# Fitting a minibinder to NADH-quinone oxidoreductase subunit C

On one face of bacterial NADH-quinone oxidoreductase subunit C, a glutamate holds out its negative charge among greasy neighbors: tryptophan, leucine, methionine and phenylalanine. This patch was the target for a series of variants of an 80-residue minibinder.

Target sequence: MSVDSDSVIGSIRSQFESSIYKTYSFRDETTLFVKKESFLKFCRSLKQDFKFTYVIDITAVDYLDIRVPRYEMVYLFHRFGDDYDENIRIRIKVELEDSDITIDSITPIWSGANWLEREVLDMFGIEFRGHPDPRRILMPEDYKPHPLRKDFDVRNRQPSKESFEKELKEGFE

Starting binder: GREELYAAYVEFLEIYRRMKQLRVEALGRGEDAETAVNRLAEIMRAELEEVIEKTPPEFADELREIKDRFVDRYKFFFLQ

A model of the two together, with the target as the first chain:
Amino acid sequence: MSVDSDSVIGSIRSQFESSIYKTYSFRDETTLFVKKESFLKFCRSLKQDFKFTYVIDITAVDYLDIRVPRYEMVYLFHRFGDDYDENIRIRIKVELEDSDITIDSITPIWSGANWLEREVLDMFGIEFRGHPDPRRILMPEDYKPHPLRKDFDVRNRQPSKESFEKELKEGFE
Amino acid sequence: GREELYAAYVEFLEIYRRMKQLRVEALGRGEDAETAVNRLAEIMRAELEEVIEKTPPEFADELREIKDRFVDRYKFFFLQ
Repeated sequence: MSVDSDSVIGSIRSQFESSIYKTYSFRDETTLFVKKESFLKFCRSLKQDFKFTYVIDITAVDYLDIRVPRYEMVYLFHRFGDDYDENIRIRIKVELEDSDITIDSITPIWSGANWLEREVLDMFGIEFRGHPDPRRILMPEDYKPHPLRKDFDVRNRQPSKESFEKELKEGFE
Repeated sequence: GREELYAAYVEFLEIYRRMKQLRVEALGRGEDAETAVNRLAEIMRAELEEVIEKTPPEFADELREIKDRFVDRYKFFFLQ
């Protein structure tokens, strides 16, 4: 009668076996590691076929000096059911190539991803191909640094210092 | 100089990111979304104010404007 998470996740893994290169489960939370080139197709099915209609959060991790590739996207999705026991949460991780820190925007599938992707752009400089309004949302538009990158130096990084000084002059004149 | 302002920005973003993670955890425990977001927004406001208080006072007005933007946007994003 009820659809449990193991059945739904098992069906996702079976359908996308060639796209999912790692699975990790901890305390009933399942993480699927999806190849970047398959990600948008995976997301369309996740919403349309498996009814994950809600994006809980989008973020990224900077693994500088820990591993290659450096950046990993993290997506949290939720499935709501009319029957209470059909509620399922899933985490999706996607590695980005160091030569191309971009990923397809999922805003065509979930409009609620719009601002969450802009936060990631703001913090890490990860670009979302096809985003309808790819602008910074937390920091000022012409503030160039991406402060959650691990190699950000608040004191003297040349691009951030020069950009900030220019912004200050233009802002007060 | 301006390095103290930049350090405050980093702390602001770290706090914001932590509030997003705490929201995810609260929802995973079954807490009501509106209740969690309102509670975490007030915690965020207080923590951002603490950062402002330890930052040179010449930056306080600018940082308070940014604090208000962070809190307002957090609530707007997650109370929709």

The binder presented its first and third helices to the site, with its Tyr16 and Lys20 meeting that glutamate, the target's Glu119. Each candidate was made from the running best and compared with it, and every mutation was in the binder. Nothing here was measured: the structures and effects on binding are a prediction model's guesses, though presumably sensible ones.

## 1. Arg17Glu and Phe70Tyr

The binder's Arg17, in helix 1, hydrogen-bonded to the backbone of target Ala60 and lay against Phe124 and Leu148. Its Phe70, in helix 3, rested on target Leu138. With Arg17Glu and Phe70Tyr, the binder ended up binding far worse in the model.

No reliable placement emerged. Reversing a charge near Glu119 or adding a hydroxyl to a greasy contact could each have hurt.

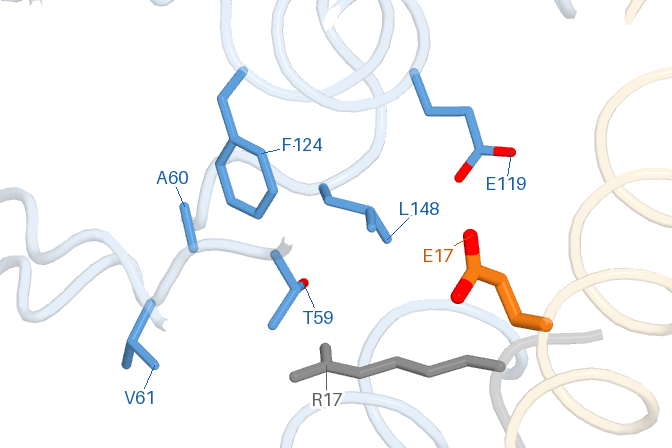
Arg17Glu, with the old side chain in gray, the new one in orange, and target residues including Ala60, Phe124 and Leu148 in blue. Here and below, any dashes link polar atoms that lie close in one sampled model; only those that persist from model to model count as bonds in the text.

## 2. Tyr9Lys and Phe77Leu

Tyr9 in binder helix 1 leaned on target Met139 and Tyr143, while Phe77 in helix 3 met target Trp115. Tyr9Lys and Phe77Leu probably left the binder holding on less tightly, according to the prediction.

The model could not dock this candidate convincingly. Both mutations removed aromatic rings, which may have covered these hydrophobic surfaces better than their replacements.

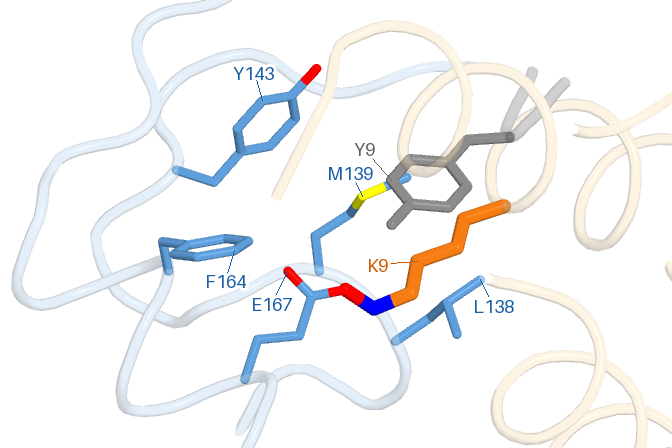
Tyr9Lys, shown with target Leu138, Met139 and Tyr143.

## 3. Glu14Asp and Lys20Met

In binder helix 1, Glu14 only grazed target Leu148, whereas Lys20 formed salt bridges with target Asp57 and Glu119 and hydrogen-bonded to the backbone of Ile58. Predicted binding by the Glu14Asp and Lys20Met variant trailed far behind that of the running best.

Its position on the target was uncertain. Methionine cannot balance neighboring acids as lysine does, though this pair alone could not assign blame.

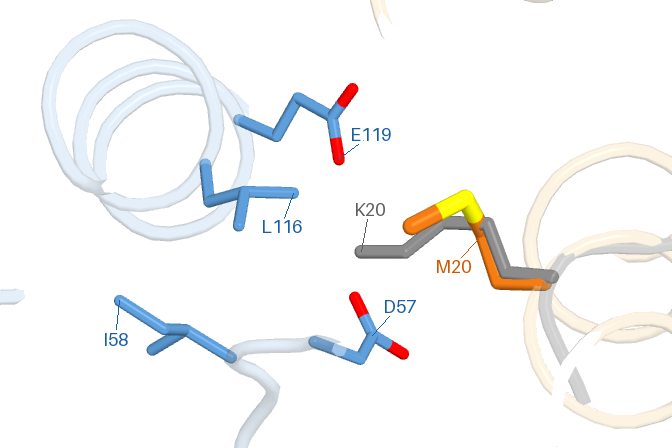
Lys20Met, with the variant laid onto the earlier design's pose beside target Asp57, Ile58 and Glu119.

## 4. Glu14Asp

Modeled by itself, Glu14Asp shortened the side chain that brushed target Leu148, and it appeared to leave binding about the same.

Asp14 found no lasting partner. The binder shifted, its Arg17 losing the bond to target Ala60 and its Arg69 reaching target Leu138. This tolerance pointed to Lys20Met as the likelier problem in candidate 3. The starting design remained the running best.

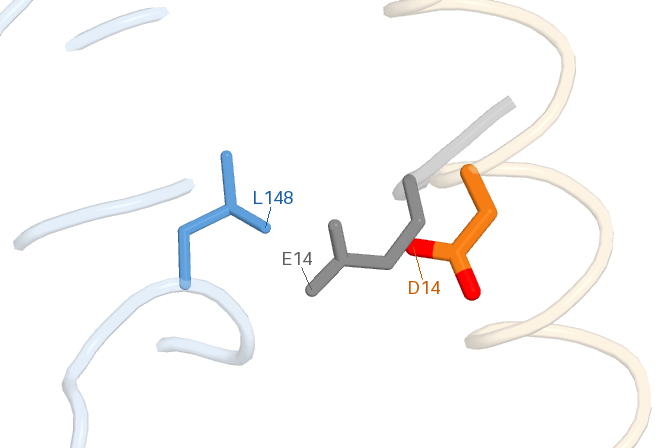
Glu14Asp beside target Leu148.

## 5. Ile66Leu and Arg73His

In binder helix 3, Ile66 had no consistent contact with the target, and Arg73 lay against target Ile137. Together, Ile66Leu and Arg73His were expected to raise affinity.

Leu66 reached target Pro140. His73 nestled among target Trp115, Ile137 and Leu138 and hydrogen-bonded to Glu119, while binder Arg69 gained a bond to the backbone of target Ile137. A compact ring with polar nitrogens plausibly suits a greasy recess containing an acid, but either mutation could have supplied the gain. Both were carried forward.

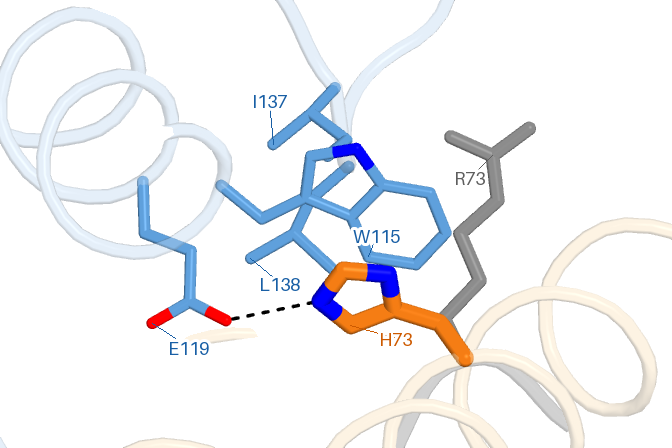
Arg73His among target Trp115, Glu119, Ile137 and Leu138.

## 6. Glu3Asp and Phe70Leu

Glu3, near the start of binder helix 1, skimmed target Val154, and binder Phe70 now covered target Leu138 and Met139. As for Glu3Asp with Phe70Leu, predicted binding came out much worse.

Asp3 had no regular partner, and Leu70 kept only Leu138. The binder moved, gaining salt bridges elsewhere but losing the bond from its Tyr16 to target Glu119. The smaller leucine may have supported helix 3 less well. Neither mutation was kept.

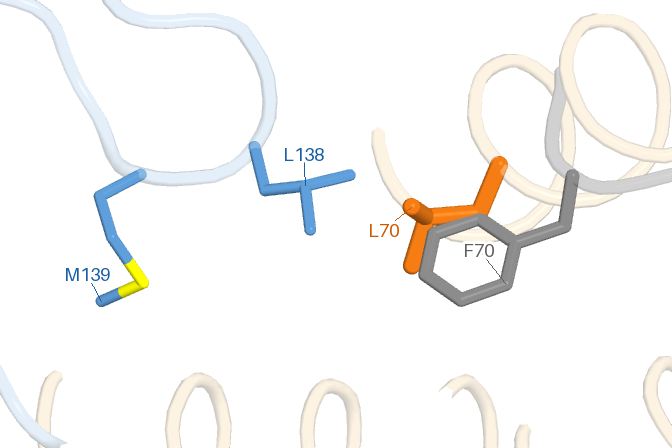
Phe70Leu next to target Leu138 and Met139.

## 7. Tyr9Thr and Tyr16Arg

Binder Tyr9 sat against target Met139, Pro140 and Tyr143. Further along helix 1, Tyr16 hydrogen-bonded to target Glu119 and pressed against it, Met123 and Leu138. In the model, Tyr9Thr and Tyr16Arg most likely left the binder with a far looser grip.

No trustworthy complex resulted, and the pair was dropped. Any attraction between arginine and Glu119 apparently could not make up for the lost rings.

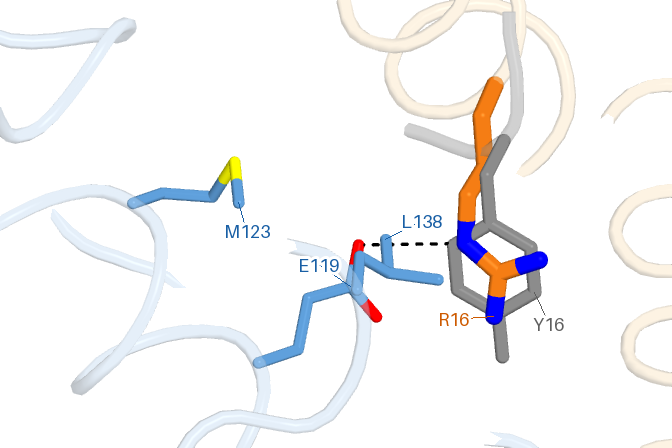
Tyr16Arg with target Glu119, Met123 and Leu138.

## 8. Tyr16Leu and Arg69Leu

Tyr16Leu removed the binder hydroxyl that bonded to target Glu119, and Arg69Leu replaced the helix 3 residue that bonded to the backbone of target Ile137. Computed binding by this variant fell far short of the running best.

The model settled on no dependable arrangement. Leucine's side chain cannot form hydrogen bonds, which might have mattered at either position, and both mutations were discarded.

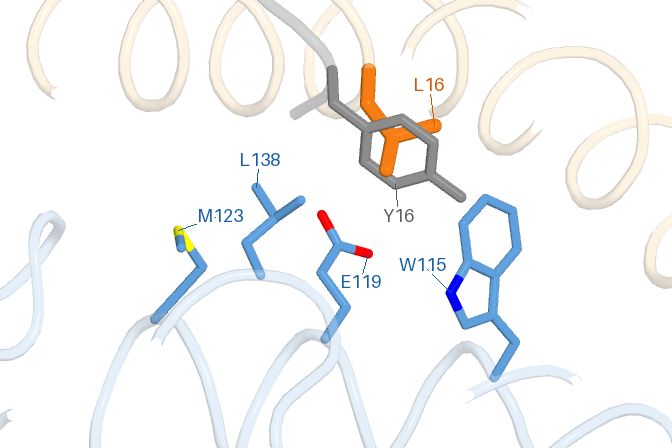
Tyr16Leu with target Trp115, Glu119, Met123 and Leu138.

## 9. Lys20Arg and His73Asn

Binder Lys20 bridged target Asp57 and Glu119, and binder His73 bonded to Glu119 from among target Trp115, Ile137 and Leu138. The changes modeled here were Lys20Arg and His73Asn, and they appeared to impair binding.

Arg20 preserved the salt bridges but not the bond to the backbone of target Ile58. Asn73 still touched Trp115 and bonded to the Ile137 backbone, but gave up Glu119 and Leu138. Keeping charge and polarity was seemingly not enough without the original shapes, and the running best stood.

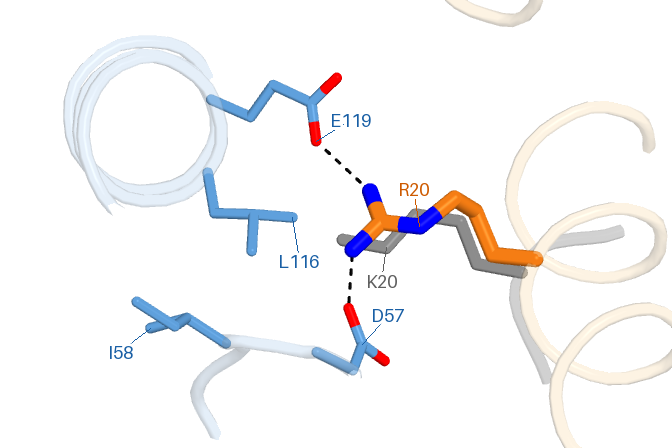
Lys20Arg near target Asp57, Ile58 and Glu119.

## 10. Arg69Lys

Binder Arg69 donated a hydrogen bond to the backbone of target Ile137. Arg69Lys, which preserved the positive charge, was expected to lower affinity.

Lys69 made the same bond, and binder Arg17 even gained contact with target Leu148, so the contacts did not explain the decline. Arginine stayed.

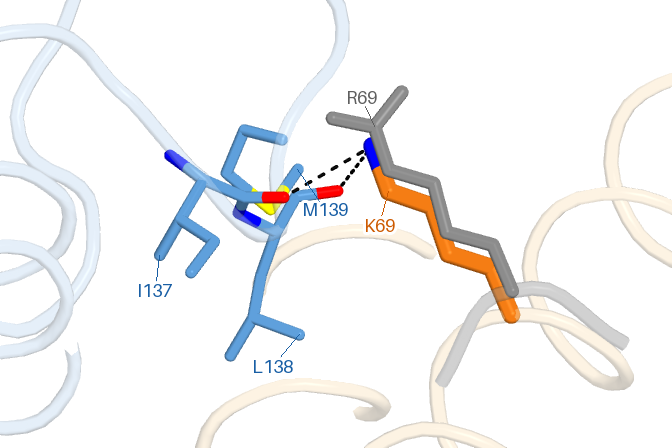
Arg69Lys alongside target Ile137, Leu138 and Met139.

## 11. Phe76Asn

Phe76, late in binder helix 3, rested against target Trp115. With Phe76Asn, the binder ended up binding about as well as before in the prediction.

Asn76 made no persistent contact, suggesting that the phenylalanine had contributed little, perhaps because binder His73 and Phe77 also covered Trp115. The mutation was not adopted.

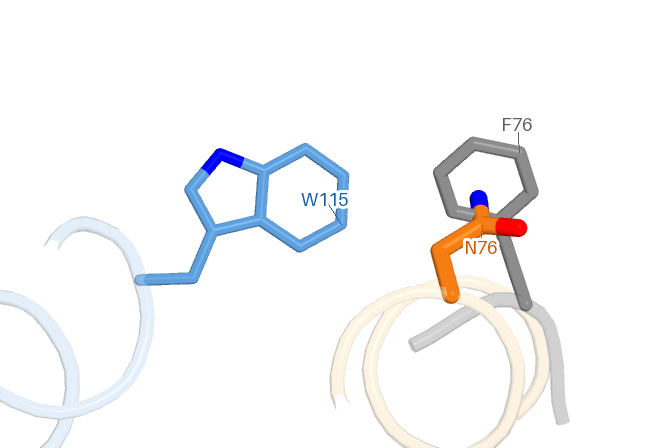
Phe76Asn beside target Trp115.

## 12. Arg23Asn

From binder helix 1, Arg23 reached the target's strands, hydrogen-bonding to Tyr54 and the backbone of Ile56. Arg23Asn probably loosened the binder's hold, by the model's estimate.

Asn23 had no stable contact, presumably because it was too short to span the gap. The binder also shifted, and its Leu13, Tyr16 and Lys20 each gave up some contact. Arg23 was retained.

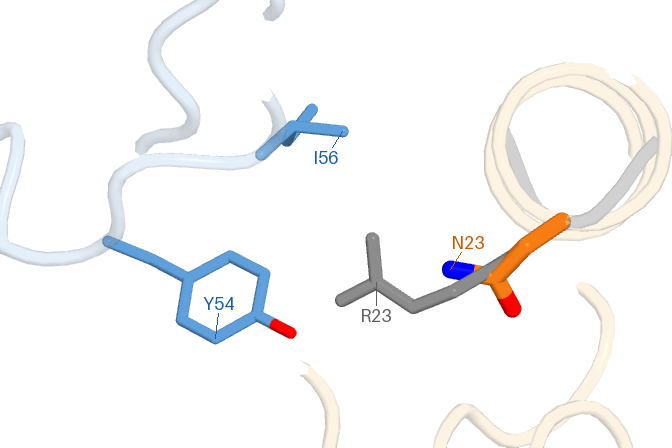
Arg23Asn with target Tyr54 and Ile56.

## 13. Tyr6Ile and Phe78Met

Tyr6 in binder helix 1 touched target Tyr143 and Val154, and Phe78 in helix 3 touched target Leu116. Modeled binding by the Tyr6Ile and Phe78Met variant lagged far behind the running best.

Ile6 held only Tyr143, while Met78 left Leu116 and bonded through its backbone to target Tyr54. As the binder moved, its His73 lost the bond to target Glu119. These outlying rings may have helped keep the center aligned, and both stayed in the running best.

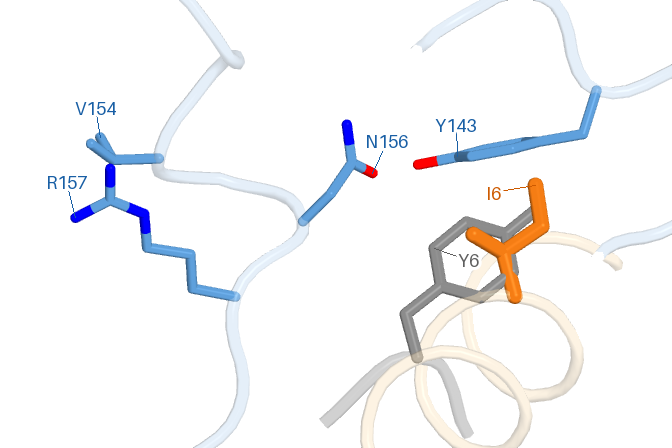
Tyr6Ile with target residues including Tyr143 and Val154.

## 14. Tyr16Arg

Binder Tyr16 combined a hydrogen bond to target Glu119 with packing against Met123 and Leu138. This time Tyr16Arg was modeled alone, and it appeared to weaken binding.

Arg16 formed a salt bridge with Glu119 and touched target Trp115, but lost Met123 and Leu138. The binder repositioned, and its Lys20 and Arg23 lost their bonds to the target backbone. Since leucine had also fared badly, albeit in a pair, the site seemed to favor a ring and a hydroxyl together, and tyrosine stayed. The steeper fall in candidate 7 suggested that Tyr9Thr had added its own cost.

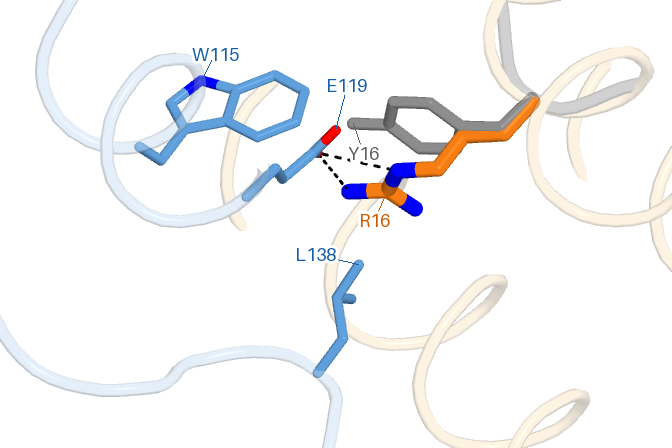
Tyr16Arg, with the old binder laid onto the new pose near target Trp115, Glu119 and Leu138.

## 15. Leu27Phe and Phe76Trp

Leu27, late in binder helix 1, only just reached target Ile56 and Arg89, while binder Phe76 lay on target Trp115. Leu27Phe and Phe76Trp were expected to raise affinity greatly.

Phe27 settled against target Tyr54, Ile56, His78 and Phe80, its backbone bonding to Arg89. Trp76 spread across target Gly112, Asn114 and Trp115. The larger rings likely covered enough unused surface to outweigh the hydrogen bonds lost as the binder shifted. Neither mutation was tested alone, and both were carried forward.

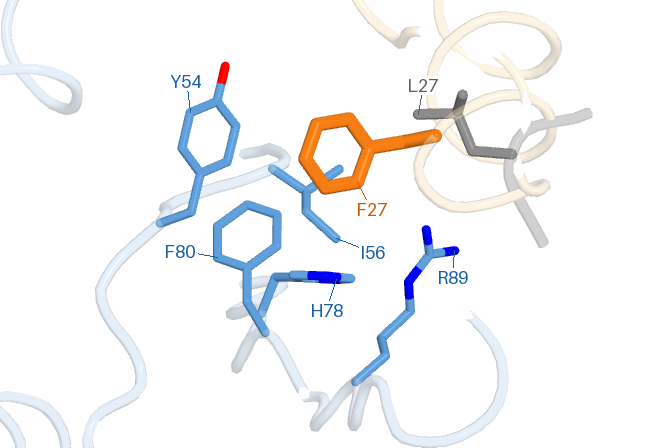
Leu27Phe among target Tyr54, Ile56, His78, Phe80 and Arg89.

## 16. Leu13Ala

Leu13, midway along binder helix 1, pressed against target Met123, Met139 and Pro147. As for Leu13Ala, the binder was predicted to end up binding better.

Ala13 touched target Met123, Pro147 and Leu148. The binder resettled, bringing its Val10 against target Pro147, Asp153 and Arg155, although its Phe27 let go of target Phe80 and Arg89. A smaller side chain may have let the helix sit closer to the target's loop. The mutation was kept.

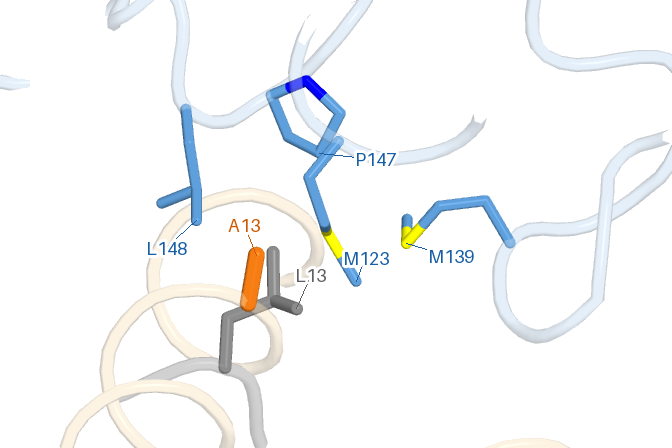
Leu13Ala with target Met123, Met139, Pro147 and Leu148.

## What this target wants from a binder

Candidate 16 was the best overall, carrying Leu13Ala, Leu27Phe, Ile66Leu, Arg73His and Phe76Trp. It was predicted to bind far better than the start, with a confidently modeled interface.

Final binder: GREELYAAYVEFAEIYRRMKQLRVEAFGRGEDAETAVNRLAEIMRAELEEVIEKTPPEFADELRELKDRFVDHYKWFFLQ

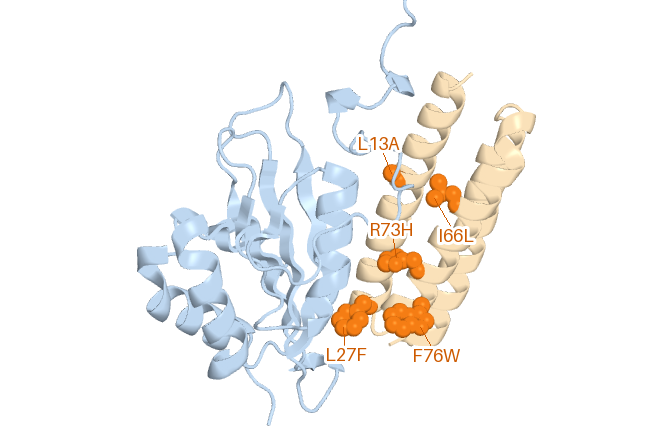
The whole final complex, with the target in pale blue, the binder in pale orange, and side chains that differ from the start as orange spheres.

At the center, the predictions favored surrounding target Glu119 with the binder's Tyr16, Lys20 and His73, the lysine also pairing with target Asp57. They preferred arginine at binder positions 23 and 69, where it bonded to the target's backbone.

Around that center they favored aromatic rings at binder positions 6, 9, 27, 70, 77 and 78, along with leucine at 66, though this evidence came from paired mutations. Position 76 tolerated asparagine, and tryptophan there was part of the largest gain. At position 13, small alanine did better than leucine.

The predictions argued against removing the charge at binder position 20, shortening Arg23, or trading Tyr16 for a salt bridge. With less certainty, they also disfavored an acid at 17 and the loss of rings at 6, 9, 70, 77 or 78.